The binder covered a largely nonpolar patch on a putative pyridoxamine 5'-phosphate oxidase domain-containing protein from Microlunatus, where a helix, neighbouring strands and proline-bearing loops meet within a rim of charged side chains.

Target sequence: MDASAPRPRRFNALPATECTARLQLGKVGRVGWNTTDGPLVLPVTYVYRDGQIIFRTSPYGVLSELRNVRQVAFEIDDFDVVSRTGWSVMARGWAKAAVKPDELVALWNEPDPVPWAAGNRPLFIIISPEQVSGREIVG

Starting minibinder sequence: DRLREDPGMREHLRVFGEVVFEEARREGLSEREAKARAKRSEAEVKSMLYEQAARAGDADRMARLQEEIDRLHREIDRL

Structure prediction before any mutation:
Amino acid sequence: MDASAPRPRRFNALPATECTARLQLGKVGRVGWNTTDGPLVLPVTYVYRDGQIIFRTSPYGVLSELRNVRQVAFEIDDFDVVSRTGWSVMARGWAKAAVKPDELVALWNEPDPVPWAAGNRPLFIIISPEQVSGREIVG
Amino acid sequence: DRLREDPGMREHLRVFGEVVFEEARREGLSEREAKARAKRSEAEVKSMLYEQAARAGDADRMARLQEEIDRLHREIDRL
């Protein structure tokens, strides 16, 4: 190997347990879905609980359409451009509103992360993953 | 006077009721049946909050929640 060239980085699939650990520690992710006007991707603050990804939104914004049982992708990542290492995790599944009394009460007992946008966000959206995958780039 | 309510909880319960109603309508329930389900679900949430207030010794919140639960049941009876 040429000593003057940077070392190639290694690309690894993350095991399911590592994907879950990353989801459990994360605070911000991206939810993507298809709308009638094409695909959208928007950031949300979230919690991961009991195998589900949960975020709050306005009942009047574009994210509120996820209350109606929609297919989604949810993605988190963390990359360092200097070291050229990092990882990503993607969950694919279905979003819907929280509709069970015990779900709502449990969600109120969770501290919220600091919201990205100002405003009242009383609608809880639950993403139930069917597929979770992840990859990492290491040195 | 001052039945102090958590403003966030009130808004969440209102939105929750709307969502339960909408889901019931998508399942094919009539408007009346969907309203009844939404109100019963709201009453169930408030019953769970009542038990939390009892464990905390918060008598003012217990009384407020009980009146709201009773009102919901009266509304269901009138559907």

The binder's first helix ran across the patch from target Trp108 to Asn68, while its second lay against target Pro101 and Val105. All structures and binding outcomes here were computed, not measured.

## Round 1

Glu22→Arg + Glu23→Asp + Leu49→Met changed residues that, respectively, formed a salt bridge with target Arg67, rested on Val99 and grazed Trp108. In this variant, predicted recognition of the target was far poorer than in the starting design, which remained the working design. No reliable pose emerged, possibly because the new arginine repelled target Arg67.

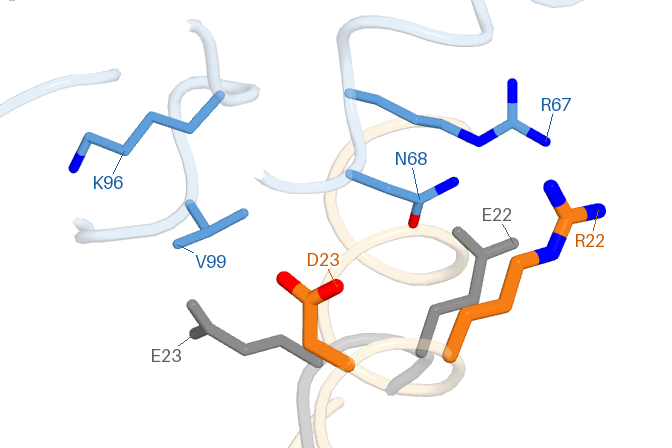
Glu22→Arg and Glu23→Asp near target Arg67 and Val99, with old side chains gray, new ones orange and target residues blue. Dashes in these pictures mark polar contacts in a single prediction; the text follows the consensus of the predictions, so the two can differ.

## Round 2

Glu11→Arg + Leu13→Arg + Val45→Ala altered the partners of target Pro122, Trp108 and the Pro101/Leu104 pair. Adding them was predicted to make binding far weaker. The binder could not be placed confidently; charge beside the tryptophan and a shortened side chain may both have spoiled nonpolar packing.

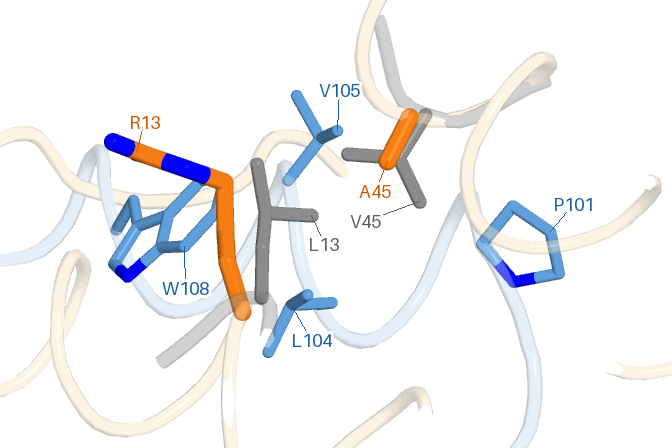
Leu13→Arg and Val45→Ala, overlaid on the earlier pose, near target Pro101, Leu104 and Trp108.

## Round 3

Met9→Phe + Glu44→Tyr replaced side chains lying on target Trp108 and Pro101. The pair yielded a looser binder in the prediction. Both rings kept those partners, but binder Arg26 and Met48 lost packing against target Asn68 and Pro101, suggesting that added bulk shifted the fit.

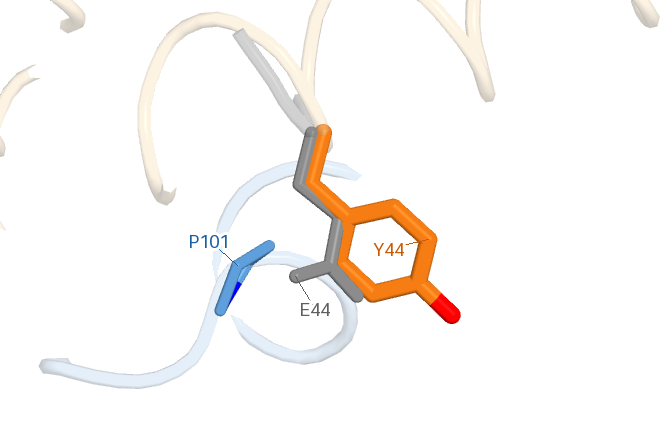
Glu44→Tyr beside target Pro101.

## Round 4

Met9→Phe + Val19→Ala changed the residues against target Trp108 and Ala97. Modelled recognition improved, and this variant became the working design. Phe9 stayed on the tryptophan, Ala19 only skimmed the target, and binder Glu22 lost its salt bridge to Arg67. The smaller residue may have let the helix settle, though neither mutation was tested alone.

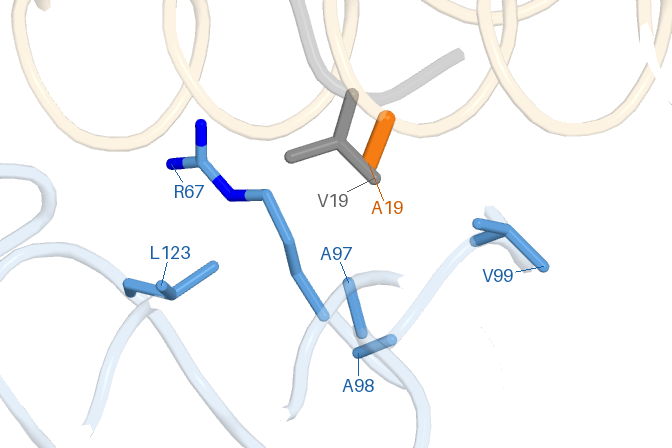
Val19→Ala facing target Ala97, Ala98 and Val99.

## Round 5

Phe9→Glu + Glu23→Lys + Glu44→Val replaced the ring on target Trp108, a salt bridge partner of Lys96 and a contact with Pro101. With these added, binding was expected to be much weaker. There was no dependable pose, plausibly because an acid now faced the tryptophan and one lysine faced another.

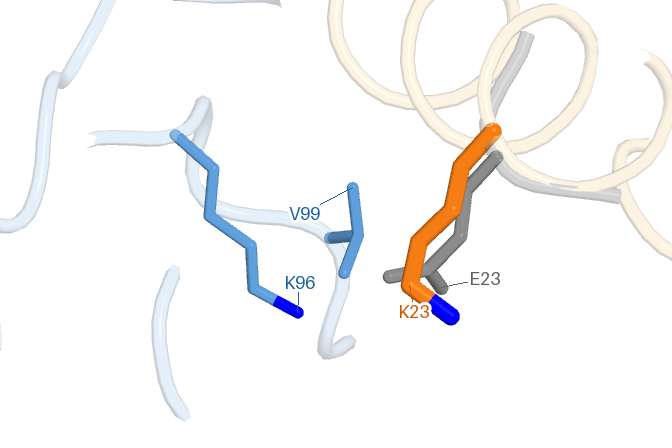
Glu23→Lys, overlaid on the earlier pose, near target Lys96 and Val99.

## Round 6

His12→Phe + Ala19→Val removed a histidine that hydrogen-bonded to target Arg56 and touched Trp108, Pro122 and Phe124, and enlarged the alanine near Ala97. Together they yielded a far looser predicted binder. Phe12 reached target Leu104 but gave up the hydrogen bond, Val19 pressed on Ala97, and a salt bridge to target Arg67 replaced that to Lys96. Two larger residues may have crowded the helix.

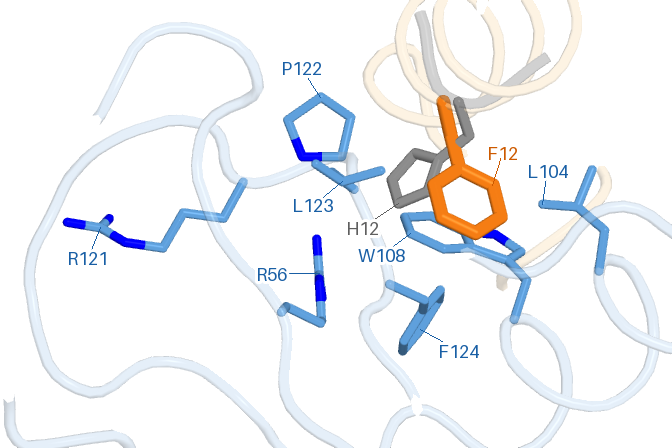
His12→Phe among target Arg56, Leu104, Trp108 and Phe124.

## Round 7

Phe16→Ser + Glu23→Leu changed the ring covering target Ala98 through Pro101 and Leu104, and the acid paired with Lys96. Computed recognition fell far below that of the working design. Ser16 retained only Leu104, and Leu23 touched target Val99 without a salt bridge. Serine probably left a nonpolar hollow unfilled.

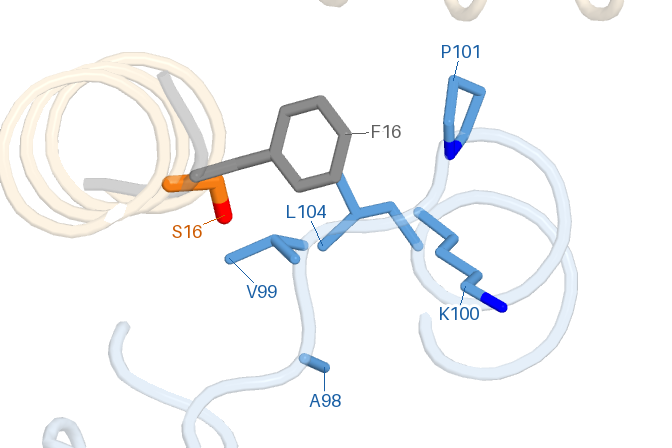
Phe16→Ser against target Val99, Pro101 and Leu104.

## Round 8

Glu11→Val + Val15→Met altered two residues on target Pro122, the valine also meeting Pro59 and Leu123. Adding them weakened predicted binding. Both prolines stayed covered, but Met15 lost Leu123, and binder Arg26 lost its hydrogen bond to target Asn68. Flexible methionine may have seated less well.

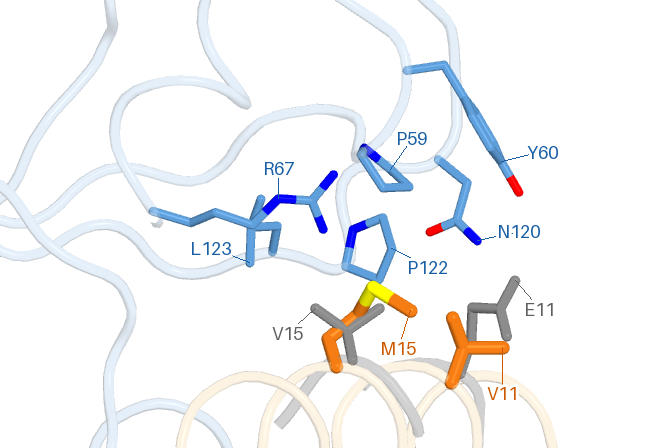
Glu11→Val and Val15→Met near target Pro59, Pro122 and Leu123.

## Round 9

Arg2→Thr + Val20→Phe changed one residue with no lasting target contact and another resting on target Val99. The result was modelled as a much looser binder. No trustworthy pose was found, perhaps because the ring was too large for the space beside Val99.

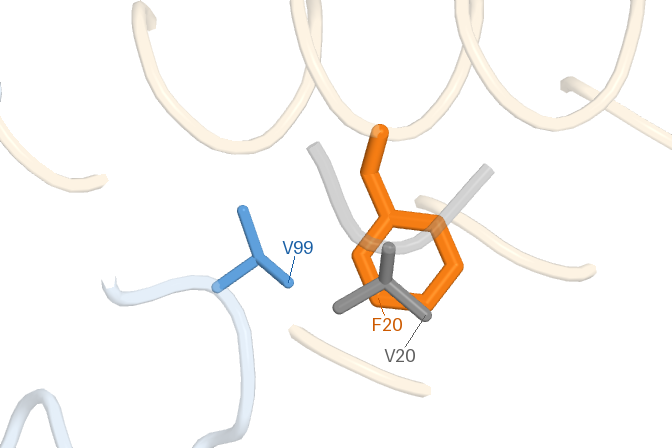
Val20→Phe beside target Val99.

## Round 10

His12→Ile replaced the histidine bonded to target Arg56 and set among Trp108, Pro122 and Phe124. In this variant predicted recognition improved, and the mutation joined the working design. Ile12 lost the hydrogen bond but kept the packing and added target Leu104, while binder Glu22 regained Arg67. A branched aliphatic side chain apparently suited this greasy pocket better than a polar ring.

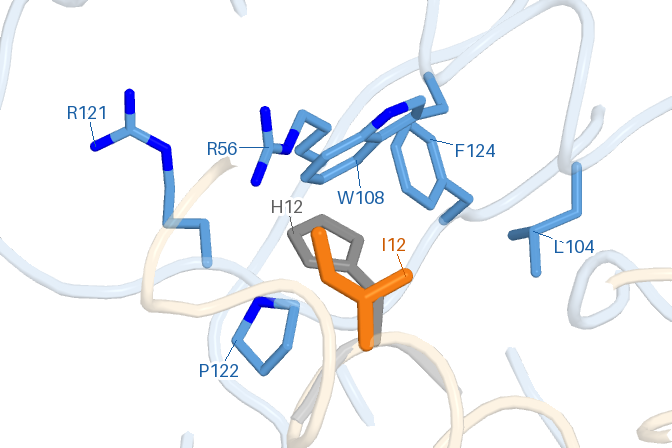
His12→Ile among target Leu104, Trp108, Pro122 and Phe124.

## Round 11

Asp6→Leu + Leu13→Asp + Arg26→Lys altered residues that lay on target Trp108, brushed Leu104 and hydrogen-bonded to Asn68. Their addition was predicted to weaken binding greatly. Leu6 made no stable contact, Asp13 grazed Trp108, and Lys26 lost the hydrogen bond. That loss and a charge beside the nonpolar patch were both plausible causes.

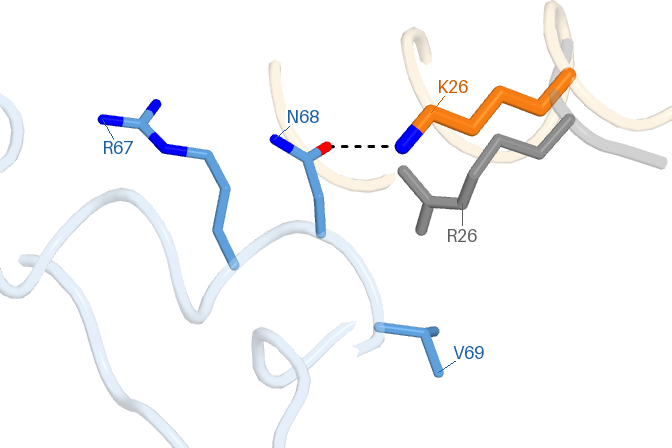
Arg26→Lys near target Arg67, Asn68 and Val69.

## Round 12

Asp6→Phe + Met48→Asn changed a neighbour of target Trp108 and the methionine spanning Pro101, Asp102 and Val105. They yielded a looser computed binder. Phe6 added target Pro115, but Asn48 held only Val105, so the short polar side chain probably cost more than the ring gained.

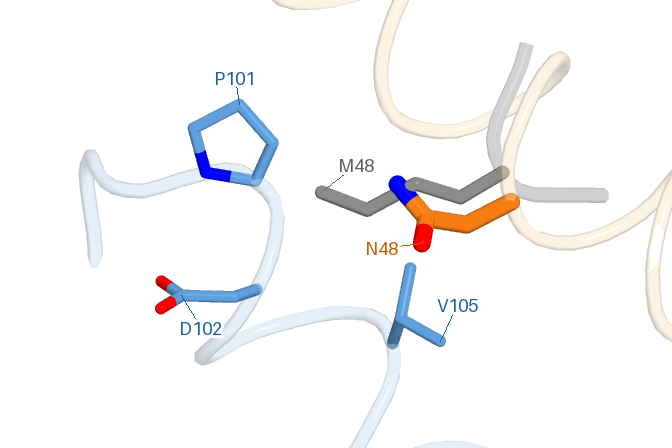
Met48→Asn facing target Pro101, Asp102 and Val105.

## Round 13

Phe16→Ser + Val45→Met replaced the ring over the target's Ala98 loop and a valine against Pro101, Leu104 and Val105. Predicted recognition was far poorer than in the working design. Met45 preserved the valine's contacts, whereas Ser16 scarcely reached Leu104, again suggesting that the missing ring was responsible.

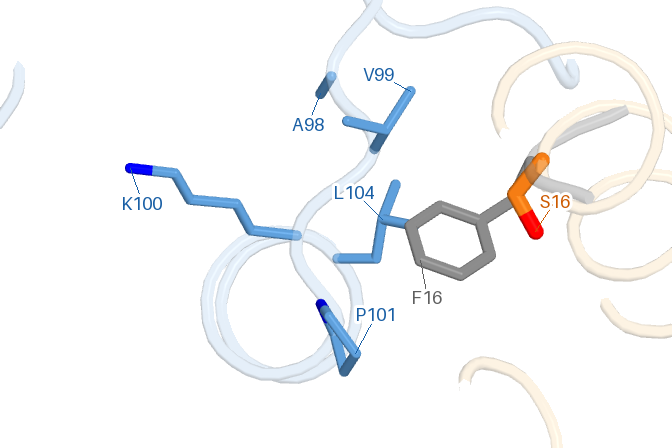
Phe16→Ser beside target Ala98 through Pro101 and Leu104.

## Round 14

Glu5→Asp + Gly8→Glu + Met48→Leu changed a residue skimming target Trp108, a glycine without a regular partner, and the methionine on Pro101, Asp102 and Val105. Adding them was expected to tighten binding, and all three entered the working design. Asp5 sat clear of the target, Glu8 paired with target Arg56 and lay against Trp108, and Leu48 kept the methionine's partners. Binder Leu49 also gained Val105. The new salt bridge probably helped, although its share was not isolated.

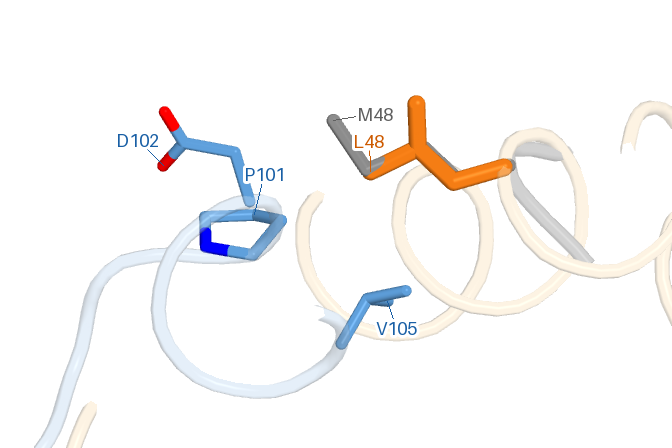
Met48→Leu facing target Pro101, Asp102 and Val105.

## Round 15

Glu11→Val + Ile12→Ser altered a contact with target Pro122 and the isoleucine filling the adjacent pocket. The pair gave a looser binder in the model. Val11 kept the proline and Ser12 hydrogen-bonded to its backbone, but the serine lost target Leu104 and Phe124. The polar bond seemingly could not replace nonpolar burial.

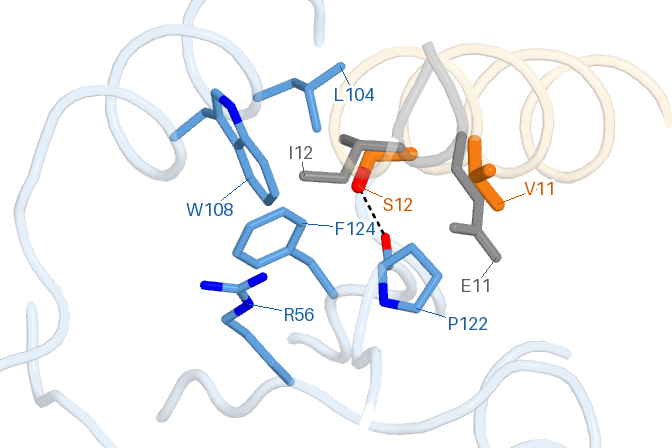
Glu11→Val and Ile12→Ser near target Leu104, Pro122 and Phe124.

## Round 16

Glu22→Asn + Gln52→Met changed residues now only lightly touching target Arg67/Asn68 and Val105/Asn109. Predicted recognition was about equal to that of the working design, which was retained. Asn22 drifted out of contact and Met52 settled on Asn109; these edge changes may have been minor or cancelled out.

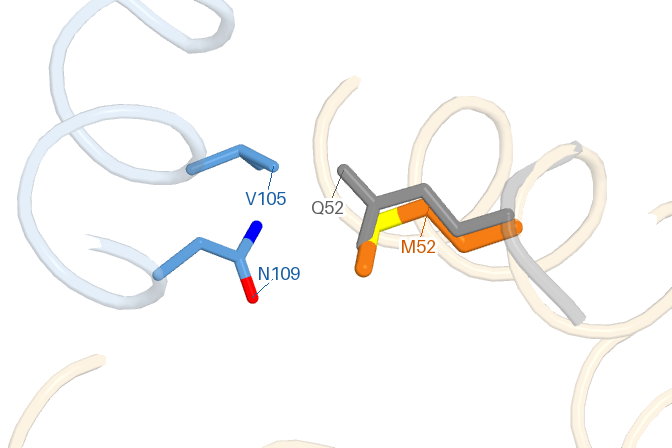
Gln52→Met near target Val105 and Asn109.

## Round 17

Val15→Tyr replaced a residue on target Pro122 and Leu123. Adding it made essentially no difference to computed binding, and it was not kept. Tyr15 exchanged Leu123 for target Pro59, while binder Arg2 and Glu11 gained hydrogen bonds, apparently an even trade.

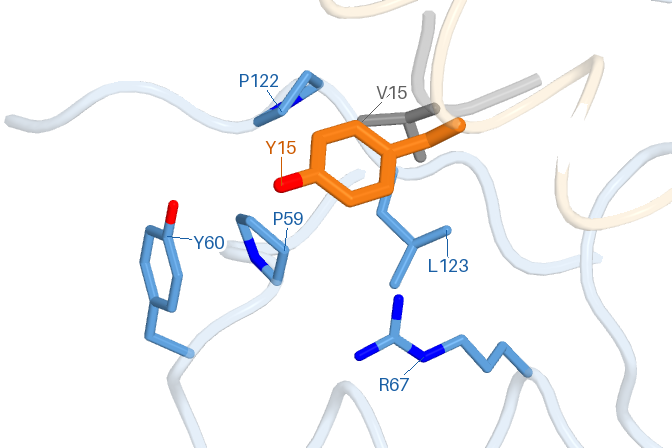
Val15→Tyr among target Pro59, Pro122 and Leu123.

## Round 18

Phe16→Tyr + Val20→Phe enlarged the ring covering target Ala98 through Pro101 and the valine on Val99. They yielded a far looser predicted binder. Phe20 stayed on Val99, but Tyr16 left that loop and hydrogen-bonded to the backbone of target Pro122 and Phe124. Either its hydroxyl or the bulky neighbour may have displaced it.

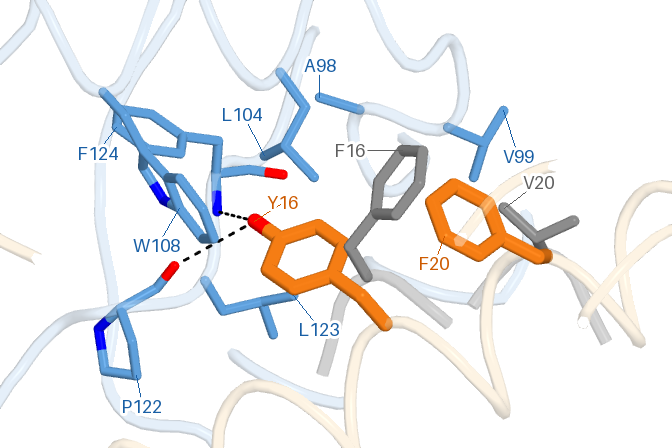
Phe16→Tyr and Val20→Phe near target Val99, Leu104, Pro122 and Phe124.

## The resulting design

The best design came from round 14 and carried Glu5→Asp + Gly8→Glu + Met9→Phe + His12→Ile + Val19→Ala + Met48→Leu. It was predicted to bind far better than the start, with a confidently modelled interface.

Final sequence: DRLRDDPEFREILRVFGEAVFEEARREGLSEREAKARAKRSEAEVKSLLYEQAARAGDADRMARLQEEIDRLHREIDRL

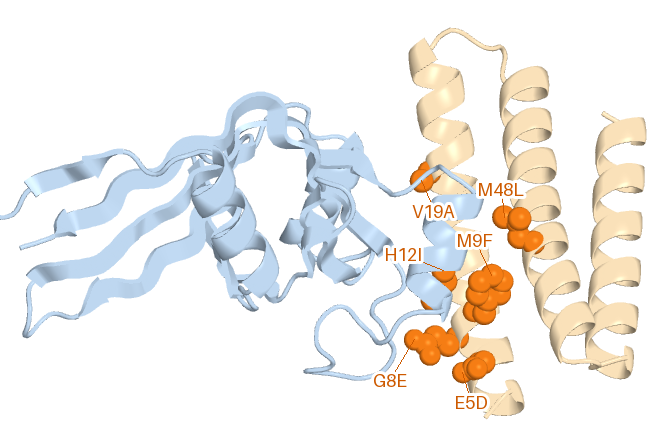
The final complex, with the target pale blue, the binder pale orange and side chains differing from the start as orange spheres.

## What the target wanted

The predictions favored a closely fitted nonpolar core. On the binder's first helix, that meant Phe16 over the target's Ala98 loop, Ile12 in the pocket between target Leu104, Trp108, Pro122 and Phe124, a hydrophobic residue at position 9, and small side chains at 19 and 20. On the second helix, Val45 and Leu48 covered target Pro101 and Val105. At the rim, the favored design paired binder Glu8, Glu23 and Arg26 with target Arg56, Lys96 and Asn68.

Variants fared worse in the predictions with serine at 12 or 16, phenylalanine at 20, asparagine at 48, charge at 9 or 13, or positive residues facing target Arg67 and Lys96, though each came with other mutations. Tyrosine at 15 and methionine at 52 were tolerated, but extra contacts alone did not ensure tighter predicted binding.